A lysine on one helix of the target, an OsmC-like protein from Eubacteriales, offers a binder both a charged tip and a greasy stem. Around it lie hydrophobic side chains, other charged residues and a loop bearing a tyrosine.

Target sequence: MDVKVKHIKGMHFQAEGNSKAVTHLDTSTVAGGSGMGASPMEMVLMATAGCSGMDVVSILGKMRIKYTRFEVAVHGDRAAEHPRVFTDVELVYKFWGDGLAQDKLERAVTLSLNKYCSVANMIDKAANLTYRIEVNPE

The first working design is an 82-residue minibinder: QKTEVYEAKDDETGERYLLIVSFVYSTDDYDSYRVKLYRKNGDSYEFIEEAEALRDAKGTFHVFWSEGEVELPKENLKLISQ

Folding the sequences together gives this model.
């Protein structure tokens, strides 16, 4: 697997992998960024949620569980001093739909986090990775 | 679209299965398969369901259907036909 990250201007970078999809990186506007993309630390959280989210969609589809919406929210706490690594990462799996079986939702999430999700397994070695499930949240 | 046929045993329950598997797609972490799932009763097979499965890099199938799921490691699989 190969990726290329190209400096554009200021703190703005463009990234491209084997998919040829272009992704943008920057820093926050508070830190002097131009708002052209997610920060590298935000991308770590996005990759964690996205990798696991894809597993969950696949597994629930195979279980024939019907949901109308699915979101993964993620929060990372960082060390107080440099390097300010993530110390704790919480994944919040949000499902909407009628008659959702809680045990099957949890089975899909734990199969992803414990067995299939490569990104989550990498993050779990560096930070305390936890999760919770919300069904029909507001 | 390559179809493979396996006999399988679940060591936890002692149940025996026949799997007729067809590849659907791959991700970075697994391959997805469509599975015609049969229960083996002696020398005969009873069709259970058209199920779906994940296959990991170790060759383990995790099969899902409406009434259950089973994890079948490579050592519990016997390829019968391609």
């Amino acid at each position: 697997m190969d990726v290329k990250v190209k400096h554009i201007k200021g703190m703005h970078f463009q990234a491209e992998g084997n998919s040829k999809a272009v992704t943008h990186l920057d820093t926050s506007t508070v830190a002097g960024g131009s708002g052209m993309g997610a920060s590298p630390m935000e991308m770590v959280l996005m990759a964690t949620a996205g990798c696991s989210g894809m597993d969950v969609v696949s597994i629930l589809g195979k279980m024939r569980i019907k949901y109308t919406r699915f979101e993964v929210a993620v929060h990372g706490d960082r060390a107080a001093e440099h390097p300010r690594v993530f110390t704790d990462v919480e994944l919040v799996y949000k499902f909407w739909g009628d008659g959702l079986a809680q045990d099957k939702l949890e089975r899909a999430v734990t199969l992803s986090l414990n067995k299939y999700c490569s990104v989550a397994n990498m993050i779990d070695k560096a930070a305390n990775l936890t999760y919770r499930i919300e069904v029909n949240p507001e | 679209q390559k179809t493979e046929v396996y006999e399988a045993k679940d060591d936890e329950t002692g149940e025996r299965y026949l799997l007729i598997v067809s590849f659907v797609y791959s991700t970075d972490d697994y391959d997805s398969y469509r599975v015609k799932l049969y229960r083996k009763n002696g020398d005969s097979y009873e069709f259970i369901e058209e199920a779906e499965a994940l296959r990991d890099a170790k060759g383990t199938f995790h099969v899902f259907w409406s009434e259950g799921e089973v994890e079948l490691p490579k050592e519990n699989l016997k390829l019968i036909s391609q």

All structures and effects here come from computation, not experiment. The lysine is target Lys62. Mutations are always in the binder, and each design is compared with the working design, the best so far.

Problem: Binder Arg55, on strand 4, has no steady target contact. Identify the predicted impact of R55K on binding strength.

Solution: Predicted binding is essentially unaffected. Lysine makes no steady contact either, which probably explains why. The working design stays.

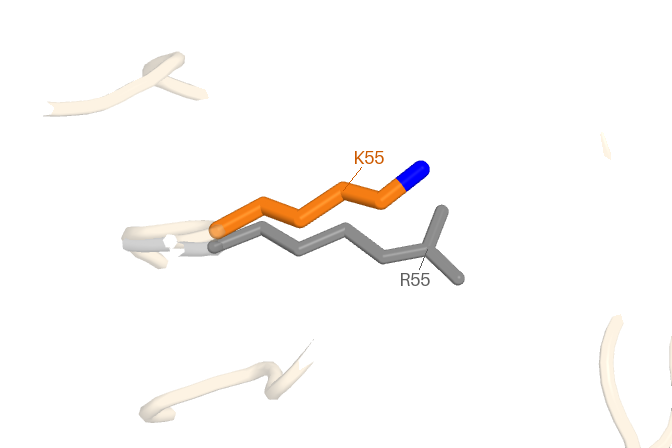
R55K, with the old side chain gray and the new one orange; target residues, blue in close-ups, are too distant to appear. Each close-up shows one of several predicted models, with close polar atoms joined by dashes; only those that persist from model to model count as bonds in the text.

Problem: Binder Leu54 (strand 4) and Phe64 (strand 5) both rest against target Ile59 and Lys62. The leucine also meets target Tyr116, and the phenylalanine target Met63 and Leu111. Should L54E with F64D bind worse than the working design?

Solution: Yes, it is predicted to bind worse, and is dropped. No reliable bound arrangement emerges. Pressing carboxylates against a hydrophobic patch is probably costly, though either mutation could be responsible.

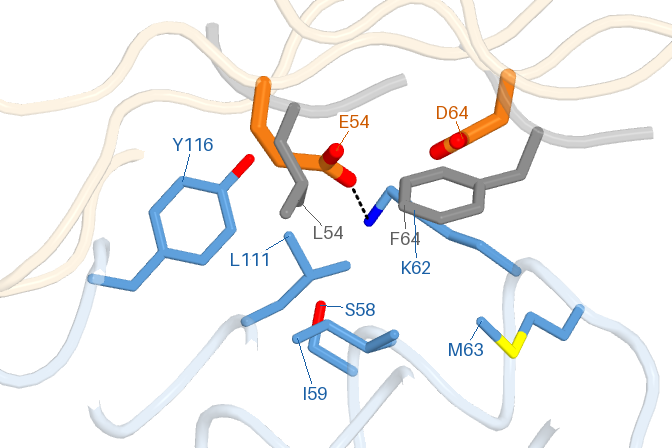
L54E and F64D beside target Ile59, Lys62, Met63, Leu111 and Tyr116.

Problem: In a binder loop, Asp28 grazes target Met1, while Asp29 touches target Tyr116, hydrogen-bonds to Ser118 and sits near the like-charged Asp55. True or false: D28S with D29V weakens binding.

Solution: True, the prediction is weaker, and the pair is discarded. The binder cannot be placed with confidence. Losing the loop's polar contacts may outweigh any relief from repulsion.

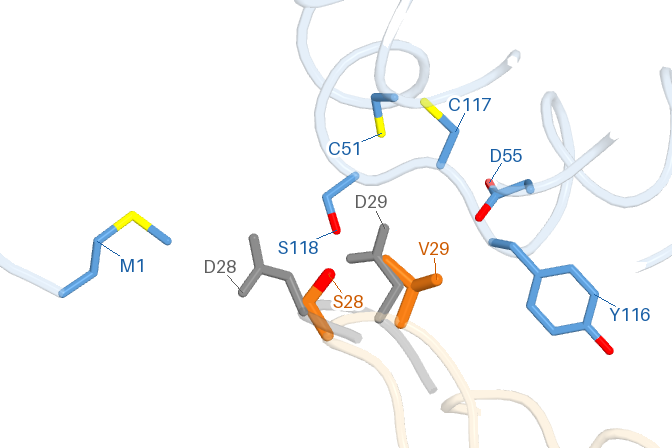
D28S and D29V near target Met1, Asp55, Tyr116 and Ser118.

Problem: Binder Glu52, on strand 4, lies against target Lys62 and forms a salt bridge with it. Estimate whether E52D improves, impairs or maintains binding.

Solution: It likely maintains binding, as modelled. The shorter acid still touches target Lys62 but pairs with target Arg64, apparently trading one salt bridge for another. Binder Glu52 stays.

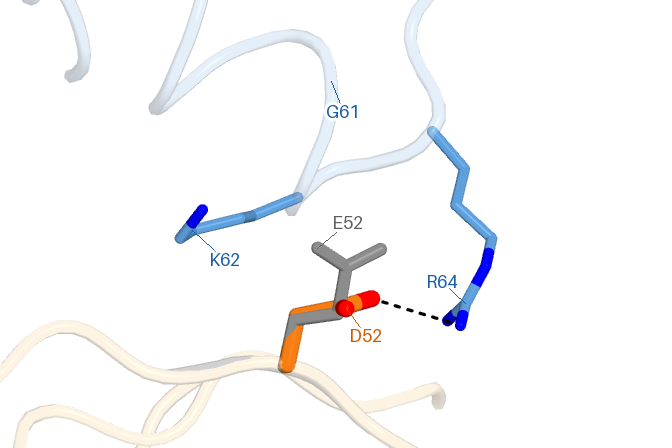
E52D with target Gly61, Lys62 and Arg64.

Problem: Binder Glu52 pairs with target Lys62, and binder Glu69, on strand 6, with target Arg107. Would E52K with E69D make a stronger or weaker candidate?

Solution: Weaker, the prediction suggests, so neither is kept. There is no trustworthy structure to inspect. Lysine facing lysine could repel, but the shortened acid may also matter.

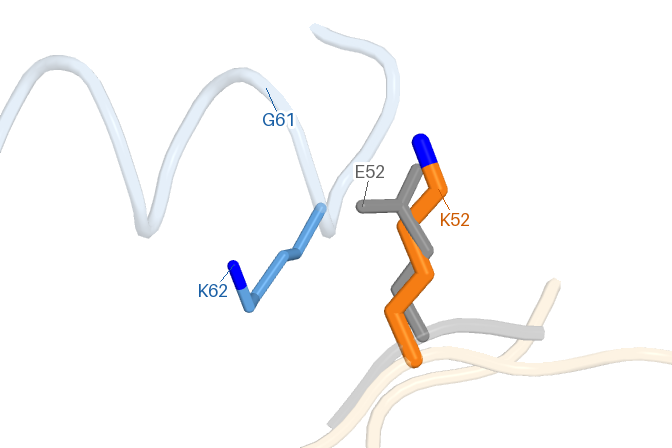
E52K with target Gly61 and Lys62.

Problem: Binder Ser32, on strand 3, hydrogen-bonds to target Lys62, and binder Phe64 covers the hydrophobic patch. Does S32D with F64W lose or gain affinity?

Solution: Neither, by prediction, and the working design stands. The aspartate forms a salt bridge with target Lys62, and tryptophan covers the same patch. Hydrogen bonds to target Ser58 and Arg64 disappear, as does binder Leu54's contact with target Ile59, perhaps cancelling any gain.

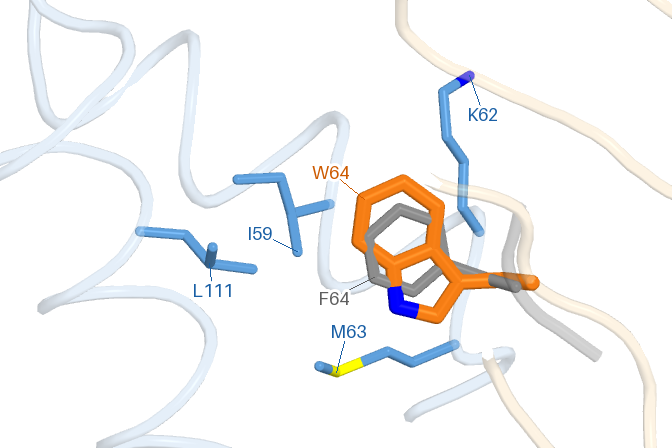
F64W with target Ile59, Lys62, Met63 and Leu111.

Problem: Binder loop residue Tyr30 hydrogen-bonds to target Ser58 and leans on Tyr116; binder Leu54 touches target Ile59, Lys62 and Tyr116. Identify the impact of Y30F with L54M.

Solution: Predicted binding strength increases, and this becomes the working design. Phenylalanine gives up the hydrogen bond but nestles against target Asp55, Ser58 and Tyr116. Methionine keeps leucine's partners and, being more flexible, may fit them better. Binder Tyr25 moves its hydrogen bond from target Ser58 to Lys62, and binder Asp28 gains a backbone hydrogen bond with target Ser118.

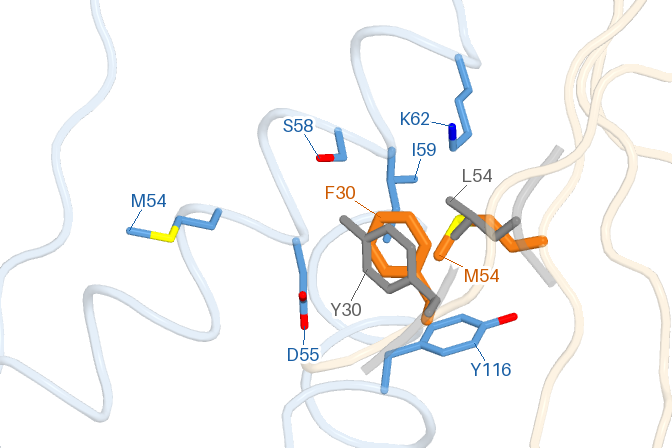
Y30F and L54M among target Asp55, Ser58, Ile59, Lys62 and Tyr116.

Problem: Binder Ser66, in a loop, only brushes target Arg64. Should S66W bind worse than the working design?

Solution: Yes, it is expected to bind worse, so serine stays. Tryptophan does settle against target Arg64, and the contacts do not explain the decline.

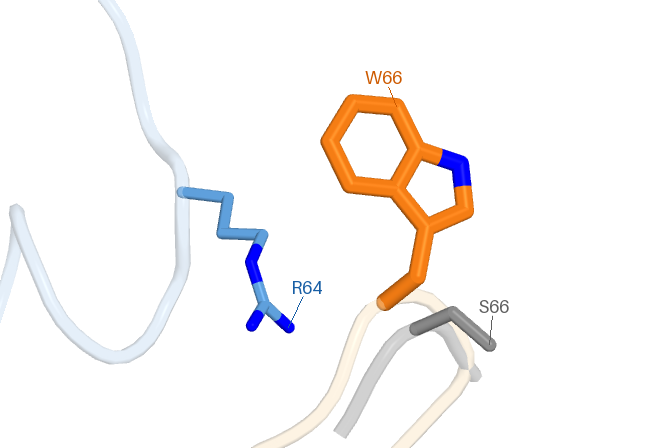
S66W beside target Arg64.

Problem: Binder Glu69 forms a salt bridge with target Arg107. True or false: E69V makes a weaker binder.

Solution: False, it is predicted to be stronger, and E69V is carried forward. Valine only skims target Met63 and Arg107. Binder Asp56 and His62 gain hydrogen bonds to target Tyr116, and binder Phe30 reaches target Lys62, although Asp56 loses its salt bridge to target Lys115. The benefit may come from this wider resettling.

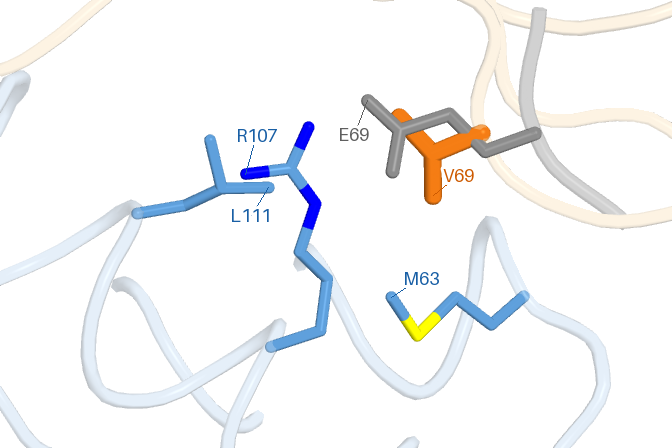
E69V with target Met63, Arg107 and Leu111.

Problem: Binder Asp29 now touches target Asp55, Tyr116 and Cys117 and hydrogen-bonds to Ser118. Binder Glu50, on strand 4, makes a backbone hydrogen bond with target Arg64. Estimate whether D29N with E50D improves, impairs or maintains binding.

Solution: It likely maintains predicted binding, and the pair is not adopted. Asparagine replaces repulsion from target Asp55 with a hydrogen bond, and binder Asp50 keeps the backbone bond. The binder's Asp28 and Phe30 lose their links to target Ser118 and Lys62 respectively, possibly offsetting the gain.

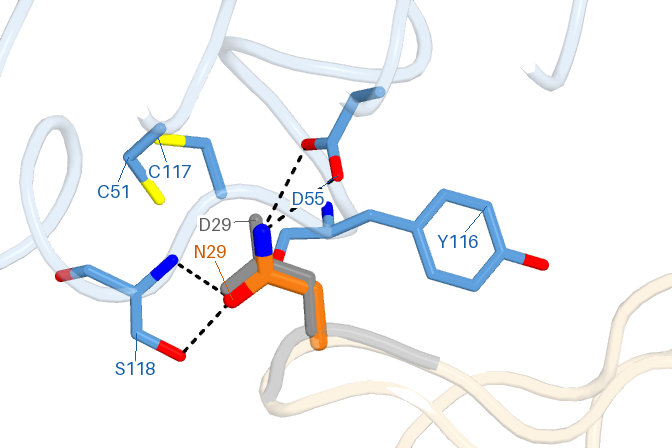
D29N with target Asp55, Tyr116, Cys117 and Ser118.

Problem: Binder Asp29 hydrogen-bonds to both the side chain and backbone of target Ser118. Would D29M make a stronger or weaker candidate?

Solution: Weaker, as computed, and it is set aside. Methionine lies against the target's Cys51 and Met54 instead. These greasy contacts seem a poor exchange for the hydrogen bonds.

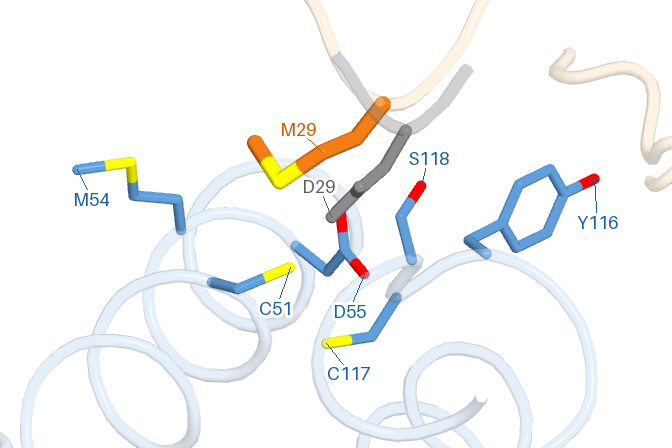
D29M with target Cys51, Met54, Asp55 and Ser118.

Problem: Binder Phe64 sits on target Ile59, Lys62, Met63 and Leu111. Please say whether F64R loses or gains affinity.

Solution: It loses a great deal of predicted affinity and is rejected. No dependable binding geometry is found. Arginine probably suffers twice, removing the aromatic ring from a hydrophobic patch and bringing positive charge near target Lys62.

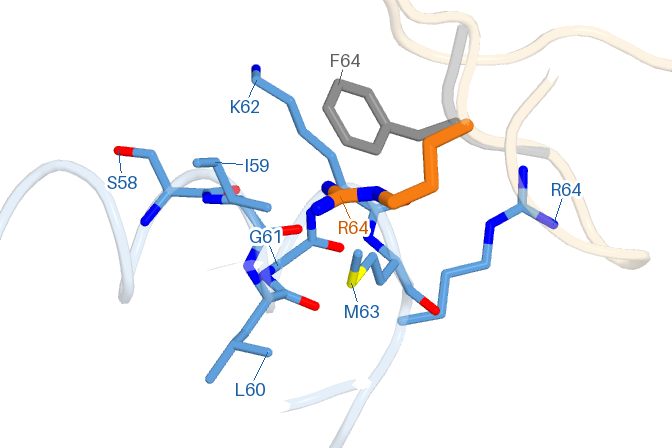
F64R laid onto the earlier design's pose, with target Ile59, Lys62 and Met63.

Problem: Binder Met54 touches target Ile59, Lys62 and Tyr116. Identify the impact of M54L on binding strength.

Solution: Predicted strength decreases, so methionine stays. Leucine has the same partners, but binder Phe30 shifts from target Lys62 to Asp55. This reversal isolates a benefit of methionine, which perhaps lets the neighboring ring sit better.

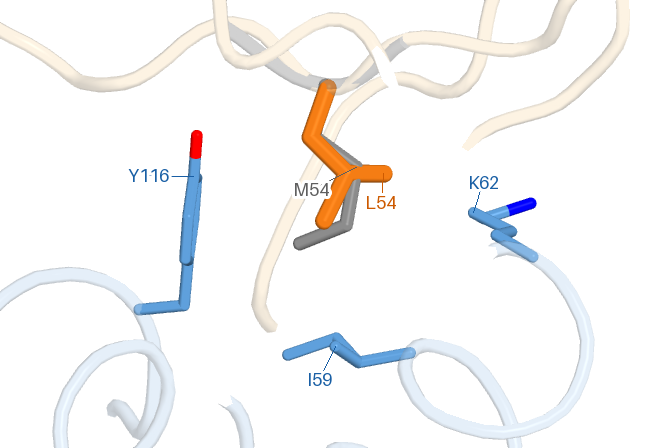
M54L with target Ile59, Lys62 and Tyr116.

Problem: Binder Asp29 holds target Ser118 beside Asp55. Binder His62, on strand 5, touches target Leu111 and Tyr116, hydrogen-bonding to the latter. Should D29N with H62D bind worse than the working design?

Solution: No, it is predicted to bind better, and both mutations are kept. Asparagine adds a hydrogen bond to target Asp55. Binder Asp62 retains the bond to target Tyr116 and forms a salt bridge with target Lys115, as binder Asp56 and Glu71 now do too. Since D29N with E50D changes little, this acidic cluster is a plausible cause, though H62D is not tested alone.

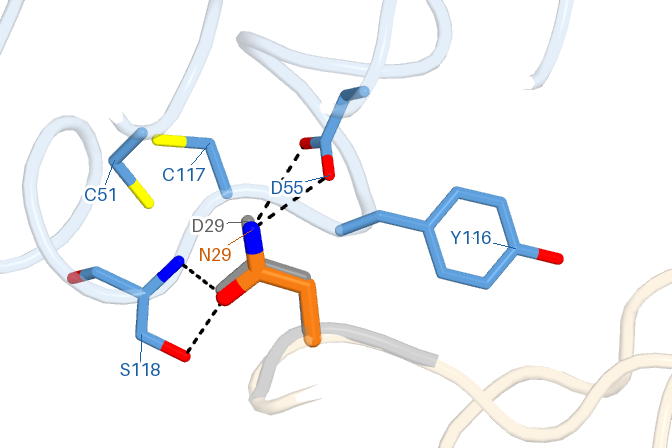
D29N among target Cys51, Asp55, Tyr116 and Ser118.

Problem: Binder Asp56, on strand 4, pairs with target Lys115 and touches Tyr116. True or false: D56T weakens binding.

Solution: True, modelled binding weakens, so aspartate stays. Threonine still touches target Tyr116 but cannot form the salt bridge, suggesting that the charge matters.

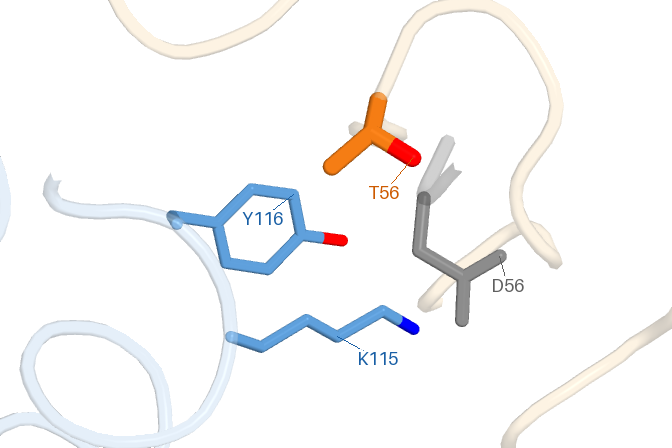
D56T with target Lys115 and Tyr116.

Problem: Binder Phe64 covers the hydrophobic patch, while its strand neighbor Trp65 grazes target Arg64. Estimate whether F64W with W65D improves, impairs or maintains binding.

Solution: It is predicted to impair binding severely and is dropped. The new tryptophan keeps the patch contacts, the aspartate has no steady partner, and binder Asp28 and Phe30 lose links to target Ser118 and Lys62. This hardly explains so large a fall. F64W is tolerated alongside S32D in an earlier design, so binder Trp65 may support the fold, but that is unproven.

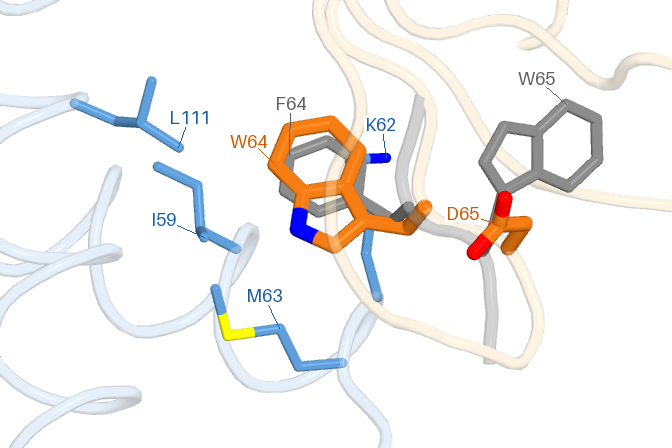
F64W and W65D with target Ile59, Lys62, Met63 and Leu111.

Problem: Binder Glu50 has a backbone hydrogen bond with target Arg64, and binder Glu52 a salt bridge with target Lys62. Would E50Y with E52Y make a stronger or weaker candidate?

Solution: Weaker, by prediction, so both glutamates remain. The backbone bond survives and binder Tyr52 rests on target Lys62, but the salt bridge is gone, a likely contributor.

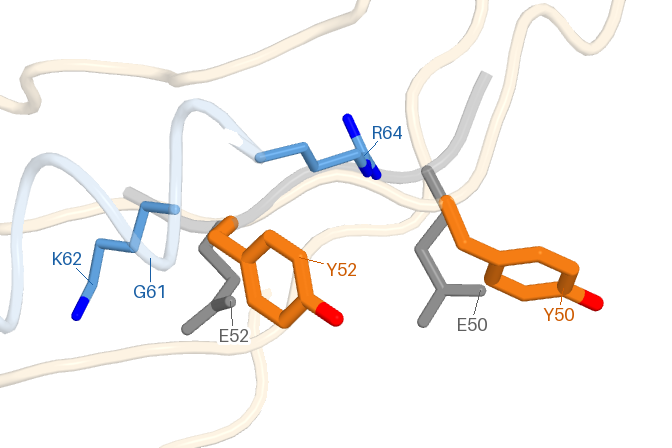
E50Y and E52Y with target Gly61, Lys62 and Arg64.

Problem: Binder Asn29 hydrogen-bonds to target Asp55 and Ser118. Does N29K lose or gain affinity?

Solution: It loses predicted affinity, and asparagine stays. Lysine forms a salt bridge with target Asp55 and a hydrogen bond to the backbone of target Cys51, but the binder loop releases target Ser118. Like methionine, lysine may be too long here.

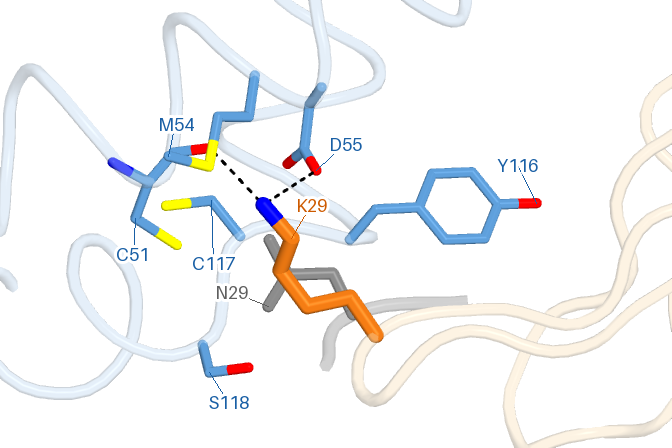
N29K with target Cys51, Asp55 and Ser118.

Problem: Binder Phe64 occupies the hydrophobic patch, and binder Glu71, on strand 6, pairs with target Lys115. Identify the impact of F64Y with E71Q.

Solution: Computed binding strength decreases, and neither is kept. Tyrosine retains the ring's contacts, while glutamine only brushes target Arg107, Leu111 and Lys115. The lost salt bridge, a hydroxyl in greasy surroundings, or both could be responsible.

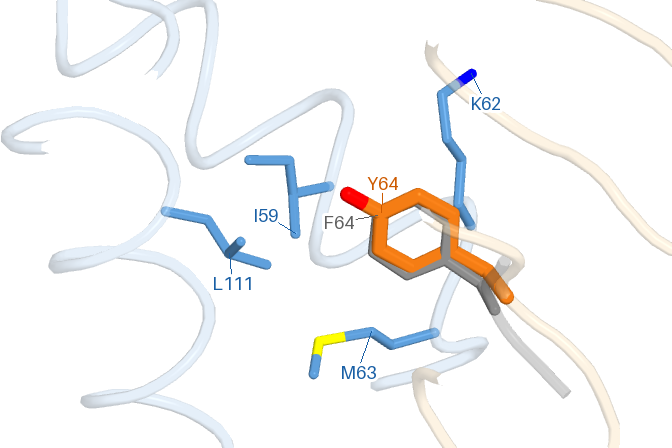
F64Y with target Ile59, Lys62, Met63 and Leu111.

The best design overall carries D29N, Y30F, L54M, H62D and E69V. It is predicted to bind far better than the start, with a confidently modelled interface.

Final sequence: QKTEVYEAKDDETGERYLLIVSFVYSTDNFDSYRVKLYRKNGDSYEFIEEAEAMRDAKGTFDVFWSEGVVELPKENLKLISQ

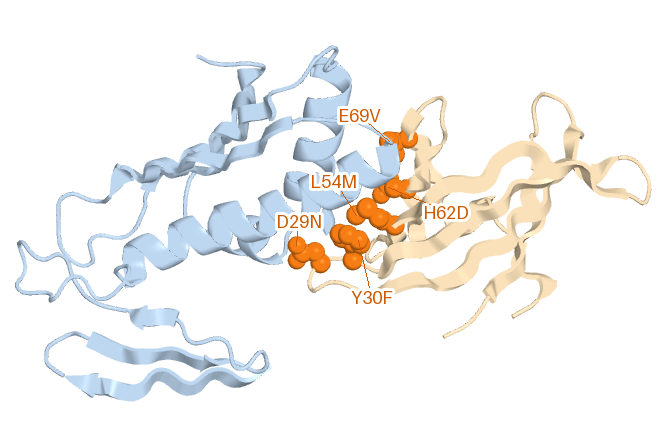
The final complex, with the target pale blue, the binder pale orange and side chains that differ from the start as orange spheres.

Against this target, the predictions favor a hydrophobic center: binder Phe64 on target Ile59, Met63 and Leu111, with binder Met54 and Phe30 against target Lys62 and Tyr116. Nearby, binder position 69 does better with valine than glutamate. Around that center they favor acids facing the target's lysines, with binder Glu52 at Lys62 and binder Asp56, Asp62 and Glu71 at Lys115. Binder position 29 is best served by a short polar side chain that hydrogen-bonds to target Ser118.

The predictions argue against charge on the hydrophobic patch, long side chains at binder position 29, tryptophan at 66 and removal of the acids facing the lysines. More tentatively, they also favor leaving binder Trp65 in place.